User: How does this starting antibody Fv sit on its target, a YbjN domain-containing protein from Bacteroidota?

Starting design: VH: EVQLVQSGAEVKKPGSSVKVSCKASGYTLPDFFSSWVRQAPGQGLEWMGVIVRSNGFTNYAQKFQGRVTITADESTSTAYMELSSLRSEDTAVYYCAREHFWDFTSLYYWGQGTLVTVSS VL: NFMLTQPHSVSESPGKTVTISCTRSSGDIDLLTVQWYQQRPGSAPTTVIYEDSNVPSGVPDRFSGSIDSSSNSASLTISGLKTEDEADYYCQSSPGFHSNLVFGGGTKLTVL

Target: MDLNELMKKYADHIGGQYTQYDPDHSIIIIPVSGGRFQTVLGTVKKNELYNRKLIVLHSKVCSSSTSIDYKMLLEQTAFFNYCRFVIDQNYLQIEAVAAVDTLSEDTIKEMLQEVANLADQYEMKLTGSDIH

Computed backbone of the complex, before any changes:
């Protein structure tokens, strides 16, 4: 089953949405706990060094800022299965990357869910929400 | 060119309901959300809520929880906002708005507005 | 929750530059994005700044947005003021990318 078909199947199954808006870009809406949802961007790019396609999944956490304890974020990354923190275009993001041709159905589902869950969790933690 | 066209002005009695429509056209990129904002006469902008159109998830401002229902019909590219138990203070212009891309907290496209007048 | 505070009104002469401030009451303004909307009398709002400093297609480049972390504020700057810039201006932010929207109270800009 094609990777895009797998991602659409998973999104539909969990009550989310998958939309591919050009050959290399997609947007995935993923429900997370508490009736919230997270937006995950999927980018397919070529790794020229090894001549293979990669899928890059990422979701925004917050704008980057000198007030963020990046050392603590790096320490927290040790507990992630697939994901890492990155700063890109002035945003702190959760990111996961894999080779498209070797990616199993179970792994893509786990990666999508982890990106969404971690982005939601750290958004709540870092933006100072003292609600509830 | 993206356009959001709303239904016409309405006059309602207290205690009734109003349903405002918002039809979208001209999108060349995927869009996911439909947001609603209102403005009472002489007042500022007030966010009412948002729907994820494909799956029906909604997030409503606490002030309107229990009175507002936002729905969508993807086959007609139309979103709806229904406000029940109307009071005179619900007299306002109601706007639909949409994101430029994937971020519904950044409104980009706006409908022309729908005046709802609640009077006895 | 937080509030966004704007001056009630500002005025300036044609050809000059005006800056409208937007101060966030709690939590860091630079952790989320700020939008600015223009509303002329009798008209719907239009977006003039999104994601802090981006100017939409069709909006004059004399409009600019900025963030000042030290004062926990955002600013809309309009240079080369024209009489058509006379409008109400609203800032807006959110407590998170999937959360509710918070608007400032609005600023009436008078050009004269």
């Amino acid at each position: 089953m094609d990777l895009n078909e797998l991602m659409k199947k998973y999104a539909d199954h969990i009550g989310g949405q998958y939309t591919q808006y050009d050959p290399d870009h997609s947007i995935i809406i993923i429900p997370v706990s508490g009736g919230r949802f997270q937006t995950v961007l999927g980018t397919v790019k070529k790794n020229e060094l090894y001549n293979r396609k990669l899928i890059v999944l990422h979701s925004k956490v917050c704008s980057s800022s000198t007030s963020i304890d990046y050392k603590m974020l790096l320490e927290q990354t040790a507990f992630f299965n697939y994901c890492r923190f990155v700063i890109d275009q002035n945003y702190l993001q959760i990111e996961a990357v894999a080779a498209v041709d070797t990616l199993s159905e179970d792994t893509i589902k786990e990666m999508l869910q982890e990106v969404a869950n971690l982005a939601d969790q750290y958004e709540m933690k870092l933006t100072g929400s003292d609600i509830h | 060119e993206v356009q959001l066209v709303q239904s016409g002005a309405e006059v309602k009695k207290p205690g009734s309901s109003v349903k405002v429509s918002c039809k979208a056209s001209g999108y060349t990129l995927p869009d996911f959300f439909s947001s609603w904002v209102r403005q009472a006469p002489g007042q500022g902008l007030e966010w009412m809520g948002v729907i994820v159109r494909s799956n029906g998830f909604t997030n409503y401002a606490q002030k309107f929880q229990g009175r507002v229902t936002i729905t969508a019909d993807e086959s007609t590219s139309t979103a709806y906002m229904e406000l029940s138990s109307l009071r005179s203070e619900d007299t306002a212009v109601y706007y639909c708005a949409r994101e430029h891309f994937w971020d519904f907290t950044s409104l980009y496209y706006w409908g022309q507005g729908t005046l709802v007048t609640v009077s006895s | 929750n937080f509030m966004l505070t704007q001056p009630h009104s500002v005025s300036e002469s044609p050809g000059k530059t005006v800056t409208i401030s937007c101060t966030r009451s709690s939590g860091d303004i630079d952790l989320l994005t700020v939008q600015w909307y223009q509303q002329r009398p009798g008209s719907a709002p239009t977006t003039v700044i999104y994601e802090d400093s981006n100017v939409p297609s069709g909006v004059p480049d004399r409009f600019s947005g900025s963030i000042d972390s030290s004062s926990n504020s955002a600013s809309l700057t309009i240079s080369g003021l024209k009489t058509e810039d006379e409008a109400d201006y609203y800032c807006q932010s959110s407590p998170g990318f999937h959360s509710n929207l918070v608007f400032g109270g609005g600023t009436k800009l008078t050009v004269l």

Model: The heavy chain covers a largely hydrophobic sheet around target Tyr21, Ile27 and Phe37. The light chain meets the target's Lys60 to Ser63 strand, Tyr91 and the helix bearing Glu123 and Thr127. All structures and outcomes here are computed, not measured.

Numbering is sequential along each chain, and residues not marked heavy or light are the target's. Each trial edits the best design so far, the parent.

User: Trial 1 makes heavy L29V, F33L and F57Y with light L31F. What happens?

Model: The original heavy residues touch Tyr21, Phe37 and Pro31, respectively. Light Leu31 nestles among Cys62, Ile68 and Thr127, pairing backbones with Ser63. Predicted affinity falls sharply. The binding mode becomes uncertain, though phenylalanine may crowd light Leu31's niche.

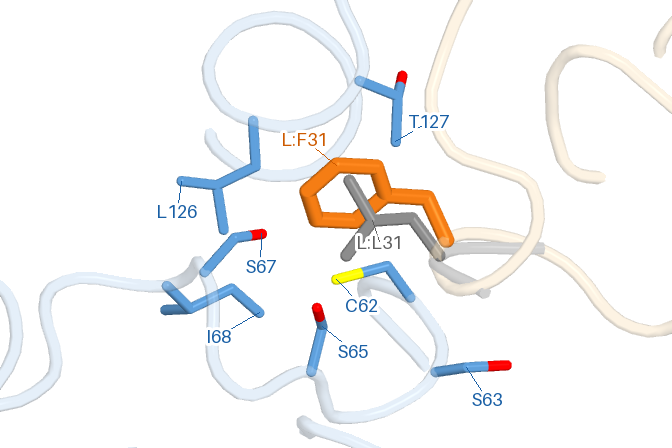
Light L31F near Cys62, Ile68 and Thr127, with the old side chain gray, the new orange and target residues blue. Dashes in these pictures mark polar contacts in a single prediction; the discussion ignores those that don't recur across predictions.

User: And trial 2, heavy F33I and F104M with light E51V and F97K?

Model: Both heavy phenylalanines meet Phe37, light Glu51 hydrogen-bonds to Tyr91, and light Phe97 lies against Lys60, Val61, Cys62, Tyr91 and Glu123. There is a large fall in predicted affinity. The new contacts are unreliable, but burying lysine near Lys60 could be costly.

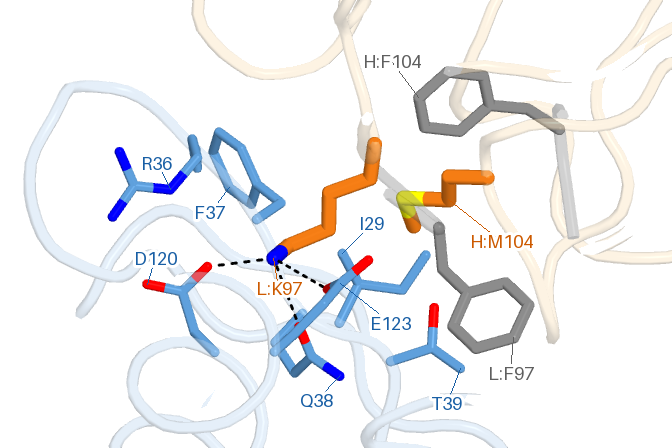
Light F97K and heavy F104M, with Phe37 and Glu123.

User: What about trial 3, heavy P30G and F101P with light L31H?

Model: Heavy Pro30 touches Thr19 and Tyr21, heavy Phe101 touches Tyr21 and Ile27, and light Leu31 occupies its niche. Predicted affinity falls steeply. No dependable arrangement emerges; changing glycine and proline content may reshape the loops.

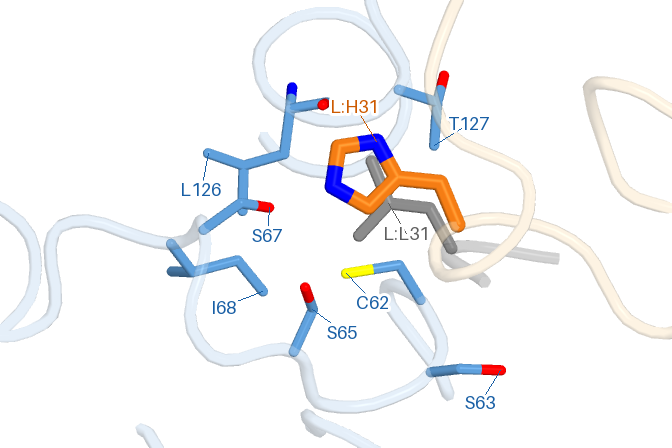
Light L31H near Ile68 and Thr127, overlaid on the parent's pose.

User: Trial 4 combines heavy F33Y, V52K and F104V with light F97I.

Model: All three original heavy residues contact Phe37, while light Phe97 sits between strand and helix. Predicted affinity falls far below the parent's. Placement is uncertain, but the hydrophobic cover over Phe37 plausibly suffers.

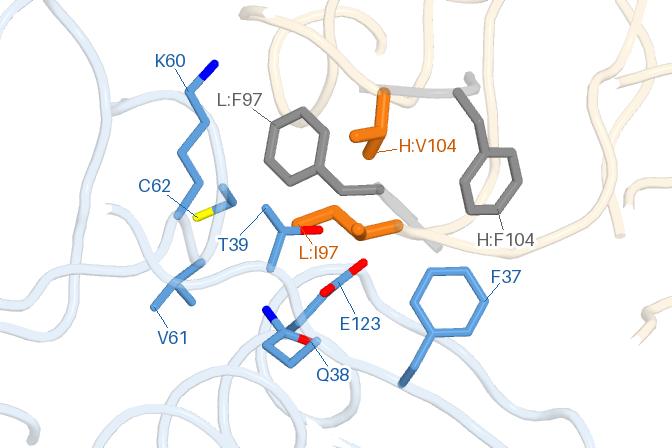
Light F97I and heavy F104V on the parent's pose, with Phe37 and Lys60.

User: How does trial 5 fare, with heavy W102Y and light L32P and H98F?

Model: Heavy Trp102 spans Ile27, Thr39, Leu41 and Lys60, light Leu32 touches Thr127, and light His98 grazes Phe37, Gln38 and Glu123. The fall in predicted affinity is large. The pose is unresolved, though tyrosine may cover less of the sheet than tryptophan.

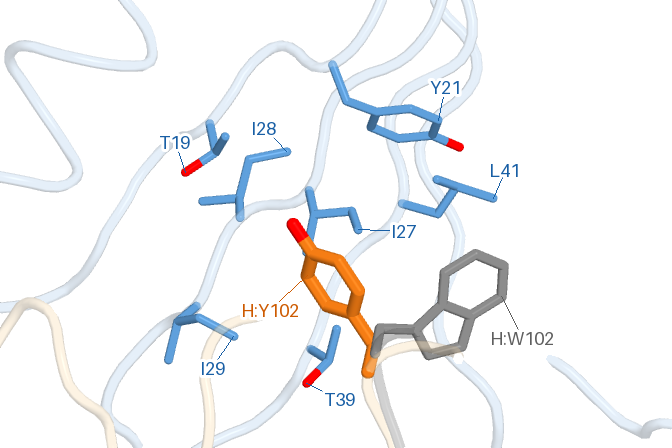
Heavy W102Y on the parent's pose, beside Ile27, Thr39 and Leu41.

User: Trial 6 has heavy N55H with light L31H, L32H and E51Y.

Model: Heavy Asn55 hydrogen-bonds to Gly15's backbone and light Glu51 to Tyr91, and both light leucines touch Thr127. Predicted affinity falls greatly. No trustworthy contacts emerge; histidines may be too polar to replace those leucines.

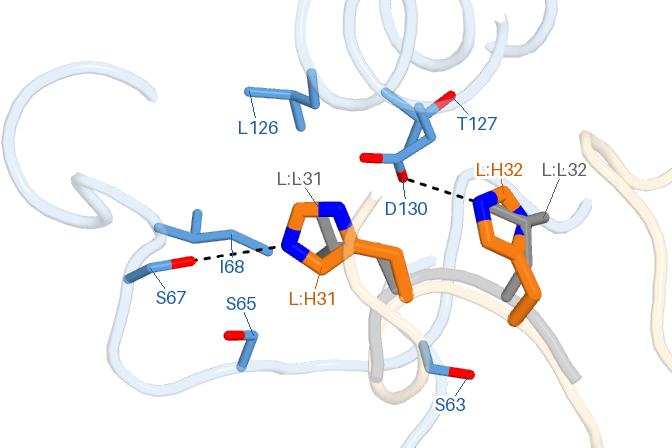
Light L31H and L32H near Ile68 and Thr127.

User: And trial 7, heavy F57I and F101I with light D28E and F97I?

Model: Heavy Phe57 meets Pro31, heavy Phe101 meets Tyr21 and Ile27, light Asp28 brushes Ser67, and light Phe97 lines the Lys60 strand. Predicted affinity falls. The geometry is doubtful, but branched isoleucines may fit poorly where flat rings lie.

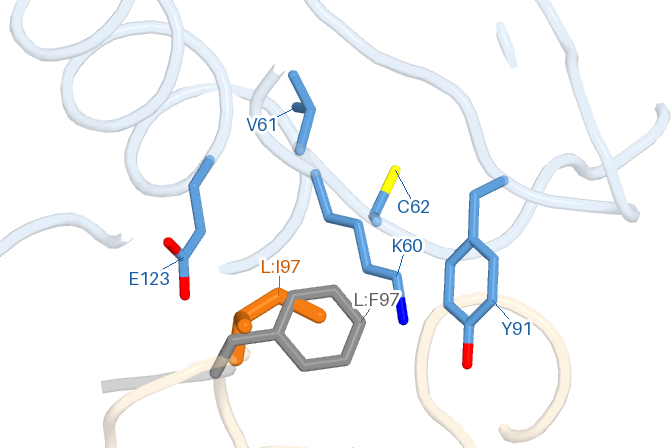
Light F97I among Lys60, Cys62, Tyr91 and Glu123.

User: What do light D30Y, L31I and E51R do in trial 8?

Model: The original residues hydrogen-bond to Ser65, Ser63's backbone and Tyr91, respectively. Predicted affinity falls a long way. With no clear pose, losing the two acidic hydrogen-bond acceptors is only a possible cause.

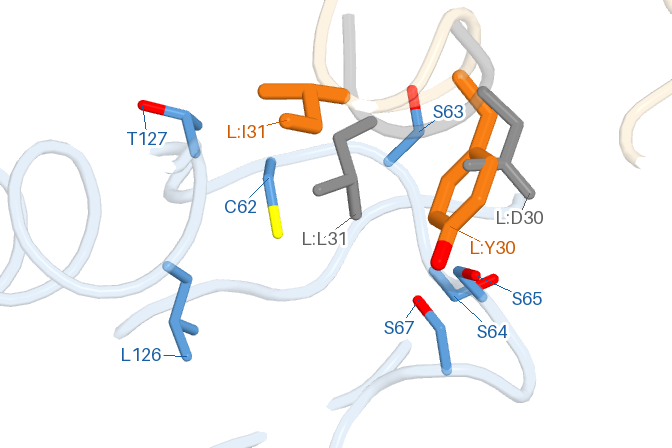
Light L31I and D30Y on the parent's pose, near Ser63 and Ser65.

User: Trial 9 pairs heavy N55F and F101L with light L31N and L32V.

Model: Heavy Asn55 bonds to Gly15, heavy Phe101 contacts Tyr21 and Ile27, and the light leucines rest on Thr127. A steep fall in predicted affinity follows. The complex is poorly defined, though shorter light side chains could leave the helix less covered.

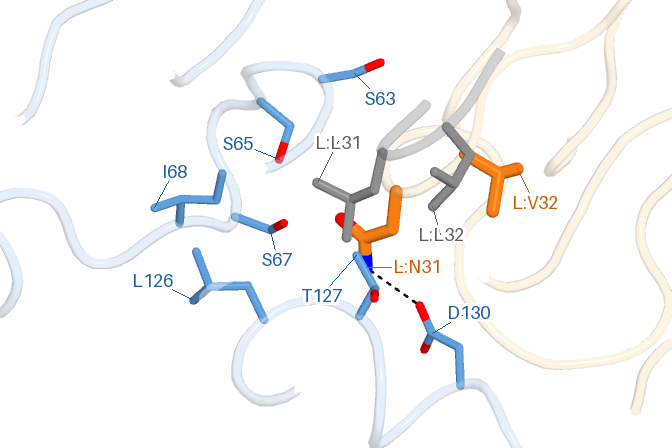
Light L31N and L32V beside Ile68 and Thr127.

User: What about trial 10, heavy R53N, S54N and F104L?

Model: Heavy Arg53 has no consistent partner, heavy Ser54 hydrogen-bonds to Gln17, and heavy Phe104 touches Phe37. Predicted affinity rises, and this becomes the parent.

Heavy Asn53 grazes Gln17, heavy Asn54 bonds to it through its own backbone, and heavy Leu104 keeps the Phe37 contact. New hydrogen bonds join heavy Asn55 and light His98 to the backbones of Gly16 and Thr39. The loops may seat better, though no single edit can be credited.

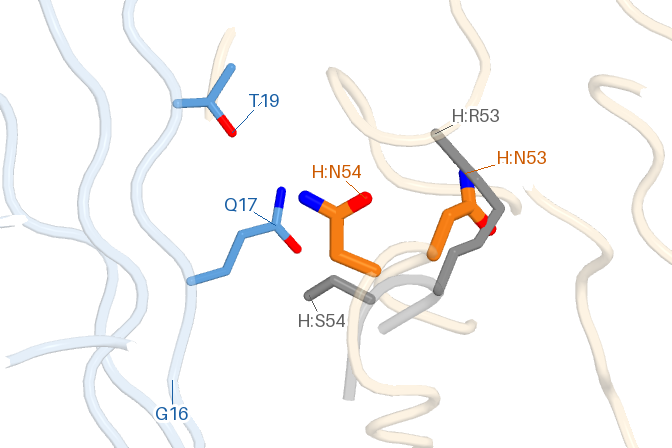
Heavy S54N and R53N near Gly16, Gln17 and Thr19.

User: Trial 11 makes heavy P30F with light L31M and E51L.

Model: In this parent, heavy Pro30 skims Thr19, light Leu31 contacts Ser63, Ile68 and Thr127, and light Glu51 brushes Lys60 and Tyr91. Predicted affinity falls sharply. The model is too uncertain to show why.

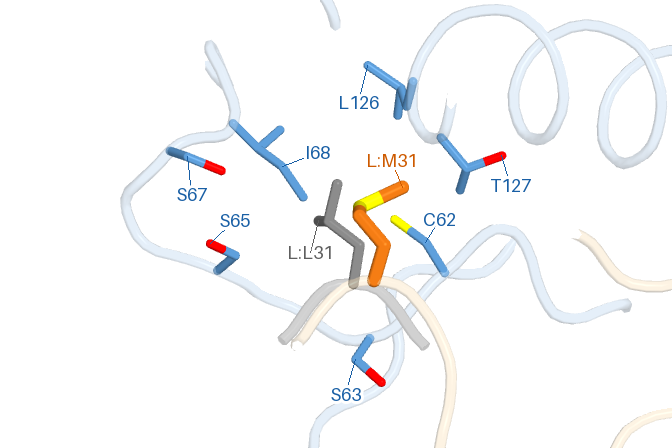
Light L31M on the parent's pose, near Ser63, Ile68 and Thr127.

User: And trial 12, heavy D31E with light D30L, L32S and S99L?

Model: Heavy Asp31 grazes Thr19, light Asp30 bonds to Ser65, light Leu32 touches Thr127, and light Ser99 skims Ser129. The set brings a large fall in predicted affinity. Contacts are unclear, but leucine's inability to replace aspartate as a hydrogen-bond acceptor may contribute.

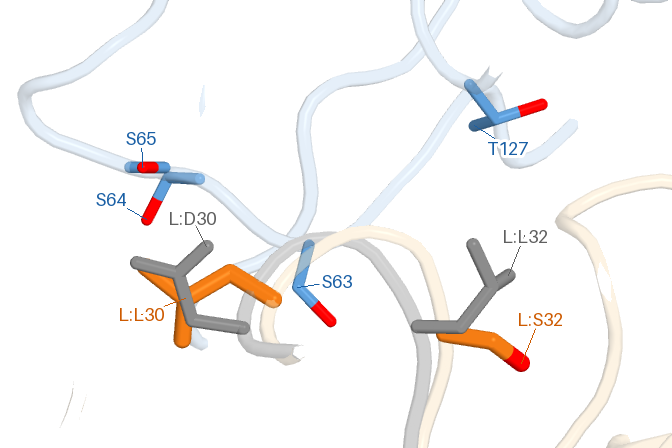
Light D30L and L32S on the parent's pose, with Ser65 and Thr127.

User: Trial 13 uses heavy F57W with light L31F and F97V.

Model: Heavy Phe57 now rests on Phe37, light Leu31 on Ile68 and Thr127, and light Phe97 on the Lys60 strand and Tyr91. Predicted affinity falls greatly. Placement is unreliable; two side chains may be too bulky and the third too small.

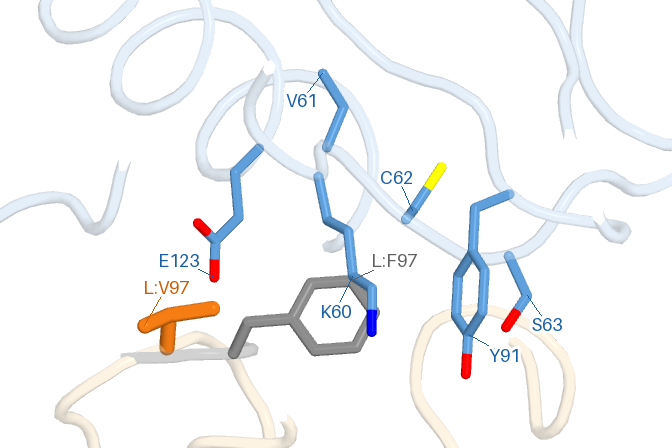
Light F97V on the parent's pose, by Lys60, Cys62 and Tyr91.

User: What of trial 14, heavy V52N and W102L with light L32T and P95R?

Model: Heavy Val52 touches Ile29 and Phe37, heavy Trp102 spans the sheet around Ile27, light Leu32 meets Thr127, and light Pro95's backbone bonds to Ser129. Predicted affinity falls steeply. No convincing pose appears, perhaps because hydrophobic surface is lost.

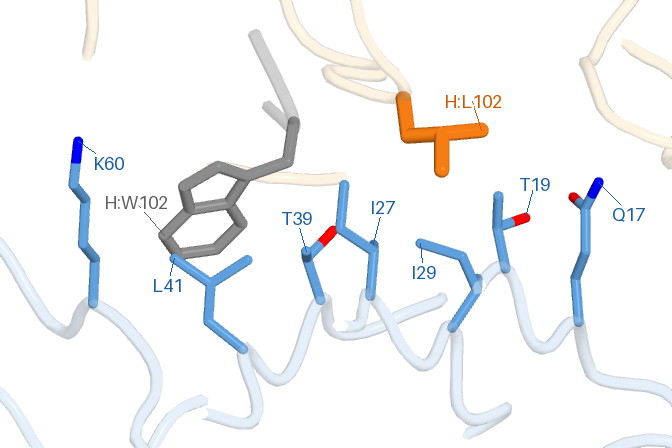
Heavy W102L near Ile27, Thr39 and Leu41.

User: Trial 15 combines heavy D31A, H100D and F101L with light T33P.

Model: Heavy Asp31 grazes Thr19, heavy His100 lacks a stable contact, heavy Phe101 touches Tyr21, and light Thr33 touches Tyr91. The result is a rise in predicted affinity, so these edits join the parent.

Heavy Asp100 hydrogen-bonds to Tyr21 and heavy Leu101 rests on Ile27. Heavy Ala31 only brushes Thr19, as light Pro33 does Ser63 and Tyr91. A carboxylate suits tyrosine's hydroxyl, which may explain the gain. Heavy F101L also appears in trial 9's fall, so the accompanying changes seem to matter.

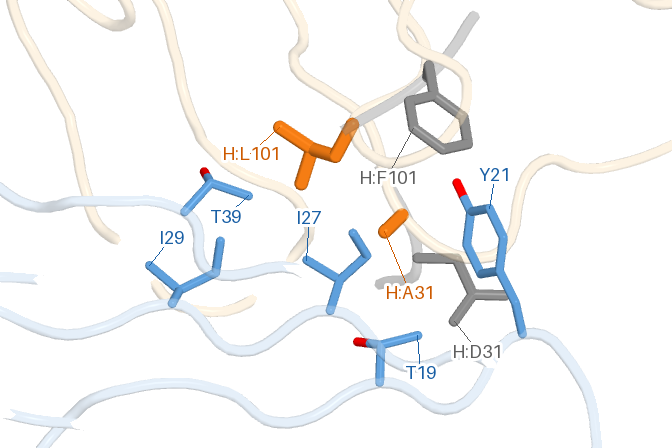
Heavy F101L and D31A, with Thr19, Tyr21 and Ile27.

User: And trial 16, heavy N53R and F57D with light E51D and P95L?

Model: Heavy Asn53 touches Gln17, heavy Phe57 covers Pro31 and Phe37, light Glu51 bonds to Tyr91, and light Pro95 skims Thr127 and Ser129. Here predicted affinity falls.

Heavy Arg53 reaches Gly15's backbone and Ile29, light Asp51 keeps the Tyr91 bond, and light Leu95 skims Thr127. However, heavy Asp57 merely grazes Phe37, heavy Asn55 loses Gly16, and light Leu32 leaves Thr127. These losses probably outweigh the gains.

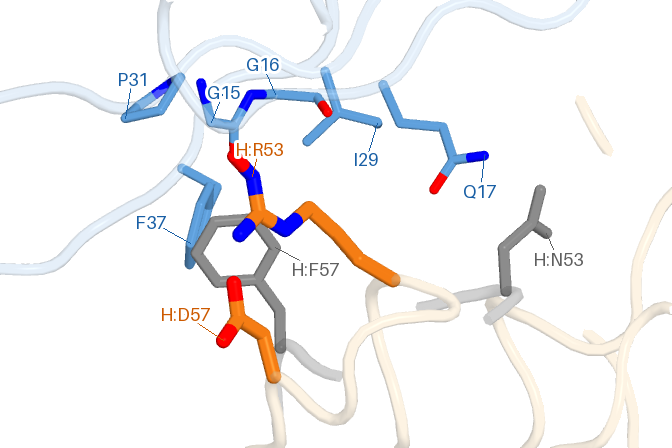
Heavy N53R and F57D near Gly15, Pro31 and Phe37, with the parent overlaid on the new pose.

User: Trial 17 makes heavy D100K with light L31K, L32I and F97N.

Model: Heavy Asp100 bonds to Tyr21, both light leucines touch Thr127, and light Phe97 lines the Lys60 strand and Tyr91. Predicted affinity falls sharply.

Heavy Lys100 loses Tyr21. Light Lys31 keeps Ser63 and bonds to Leu126's backbone, light Ile32 keeps Thr127, light Asn97 bonds to Val61's backbone and Glu123, and light Glu51 gains a salt bridge with Lys60. The added polar contacts apparently cannot repay the lost aromatic packing and Tyr21 bond.

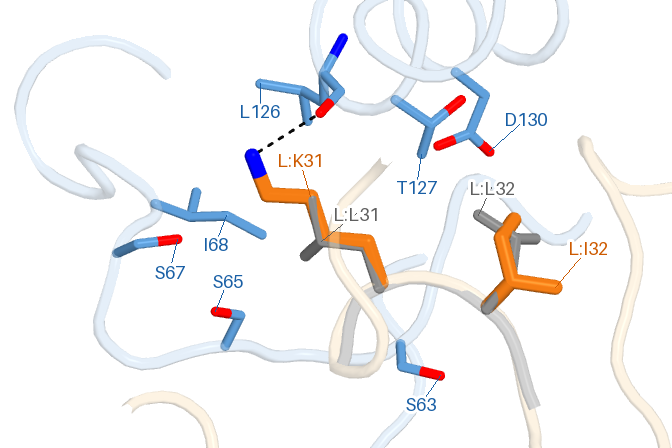
Light L31K and L32I near Ser63, Leu126 and Thr127.

User: Which design is best overall, and what does this target want?

Model: The best is trial 15's design: VH: EVQLVQSGAEVKKPGSSVKVSCKASGYTLPAFFSSWVRQAPGQGLEWMGVIVNNNGFTNYAQKFQGRVTITADESTSTAYMELSSLRSEDTAVYYCAREDLWDLTSLYYWGQGTLVTVSS VL: NFMLTQPHSVSESPGKTVTISCTRSSGDIDLLPVQWYQQRPGSAPTTVIYEDSNVPSGVPDRFSGSIDSSSNSASLTISGLKTEDEADYYCQSSPGFHSNLVFGGGTKLTVL

It carries heavy D31A, R53N, S54N, H100D, F101L and F104L with light T33P. Its predicted affinity is far above the start's, and its modelled interface is moderately confident.

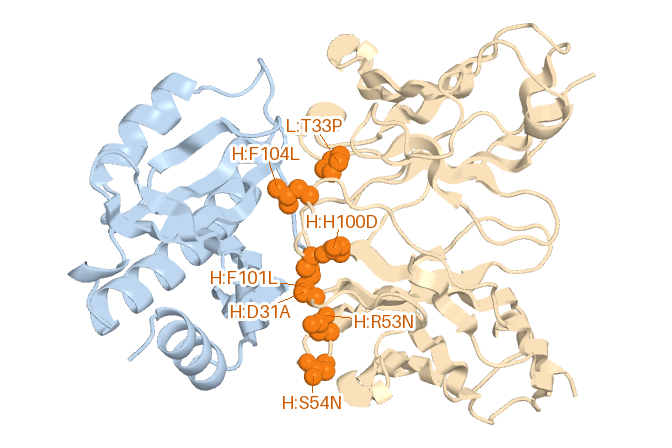
The final complex, with the target pale blue, the binder pale orange and changed side chains as orange spheres.

The predictions favor hydrophobic cover on the sheet: heavy Phe33, Val52 and Phe57 around target Phe37, and heavy Leu101 and Trp102 on target Ile27. They also favor light Phe97's ring along the Lys60 strand, and light Leu31 and Leu32 against target Thr127. Polar groups suit specific partners: heavy Asn55 with Gly16, heavy Asp100 with Tyr21, light Asp30 with Ser65, light Glu51 with Tyr91, and light His98 with Thr39.

They disfavor replacing light Leu31, shrinking heavy Trp102 or light Phe97, and putting charge at the hydrophobic positions. Because every trial bundles edits, these preferences are inferred from combinations.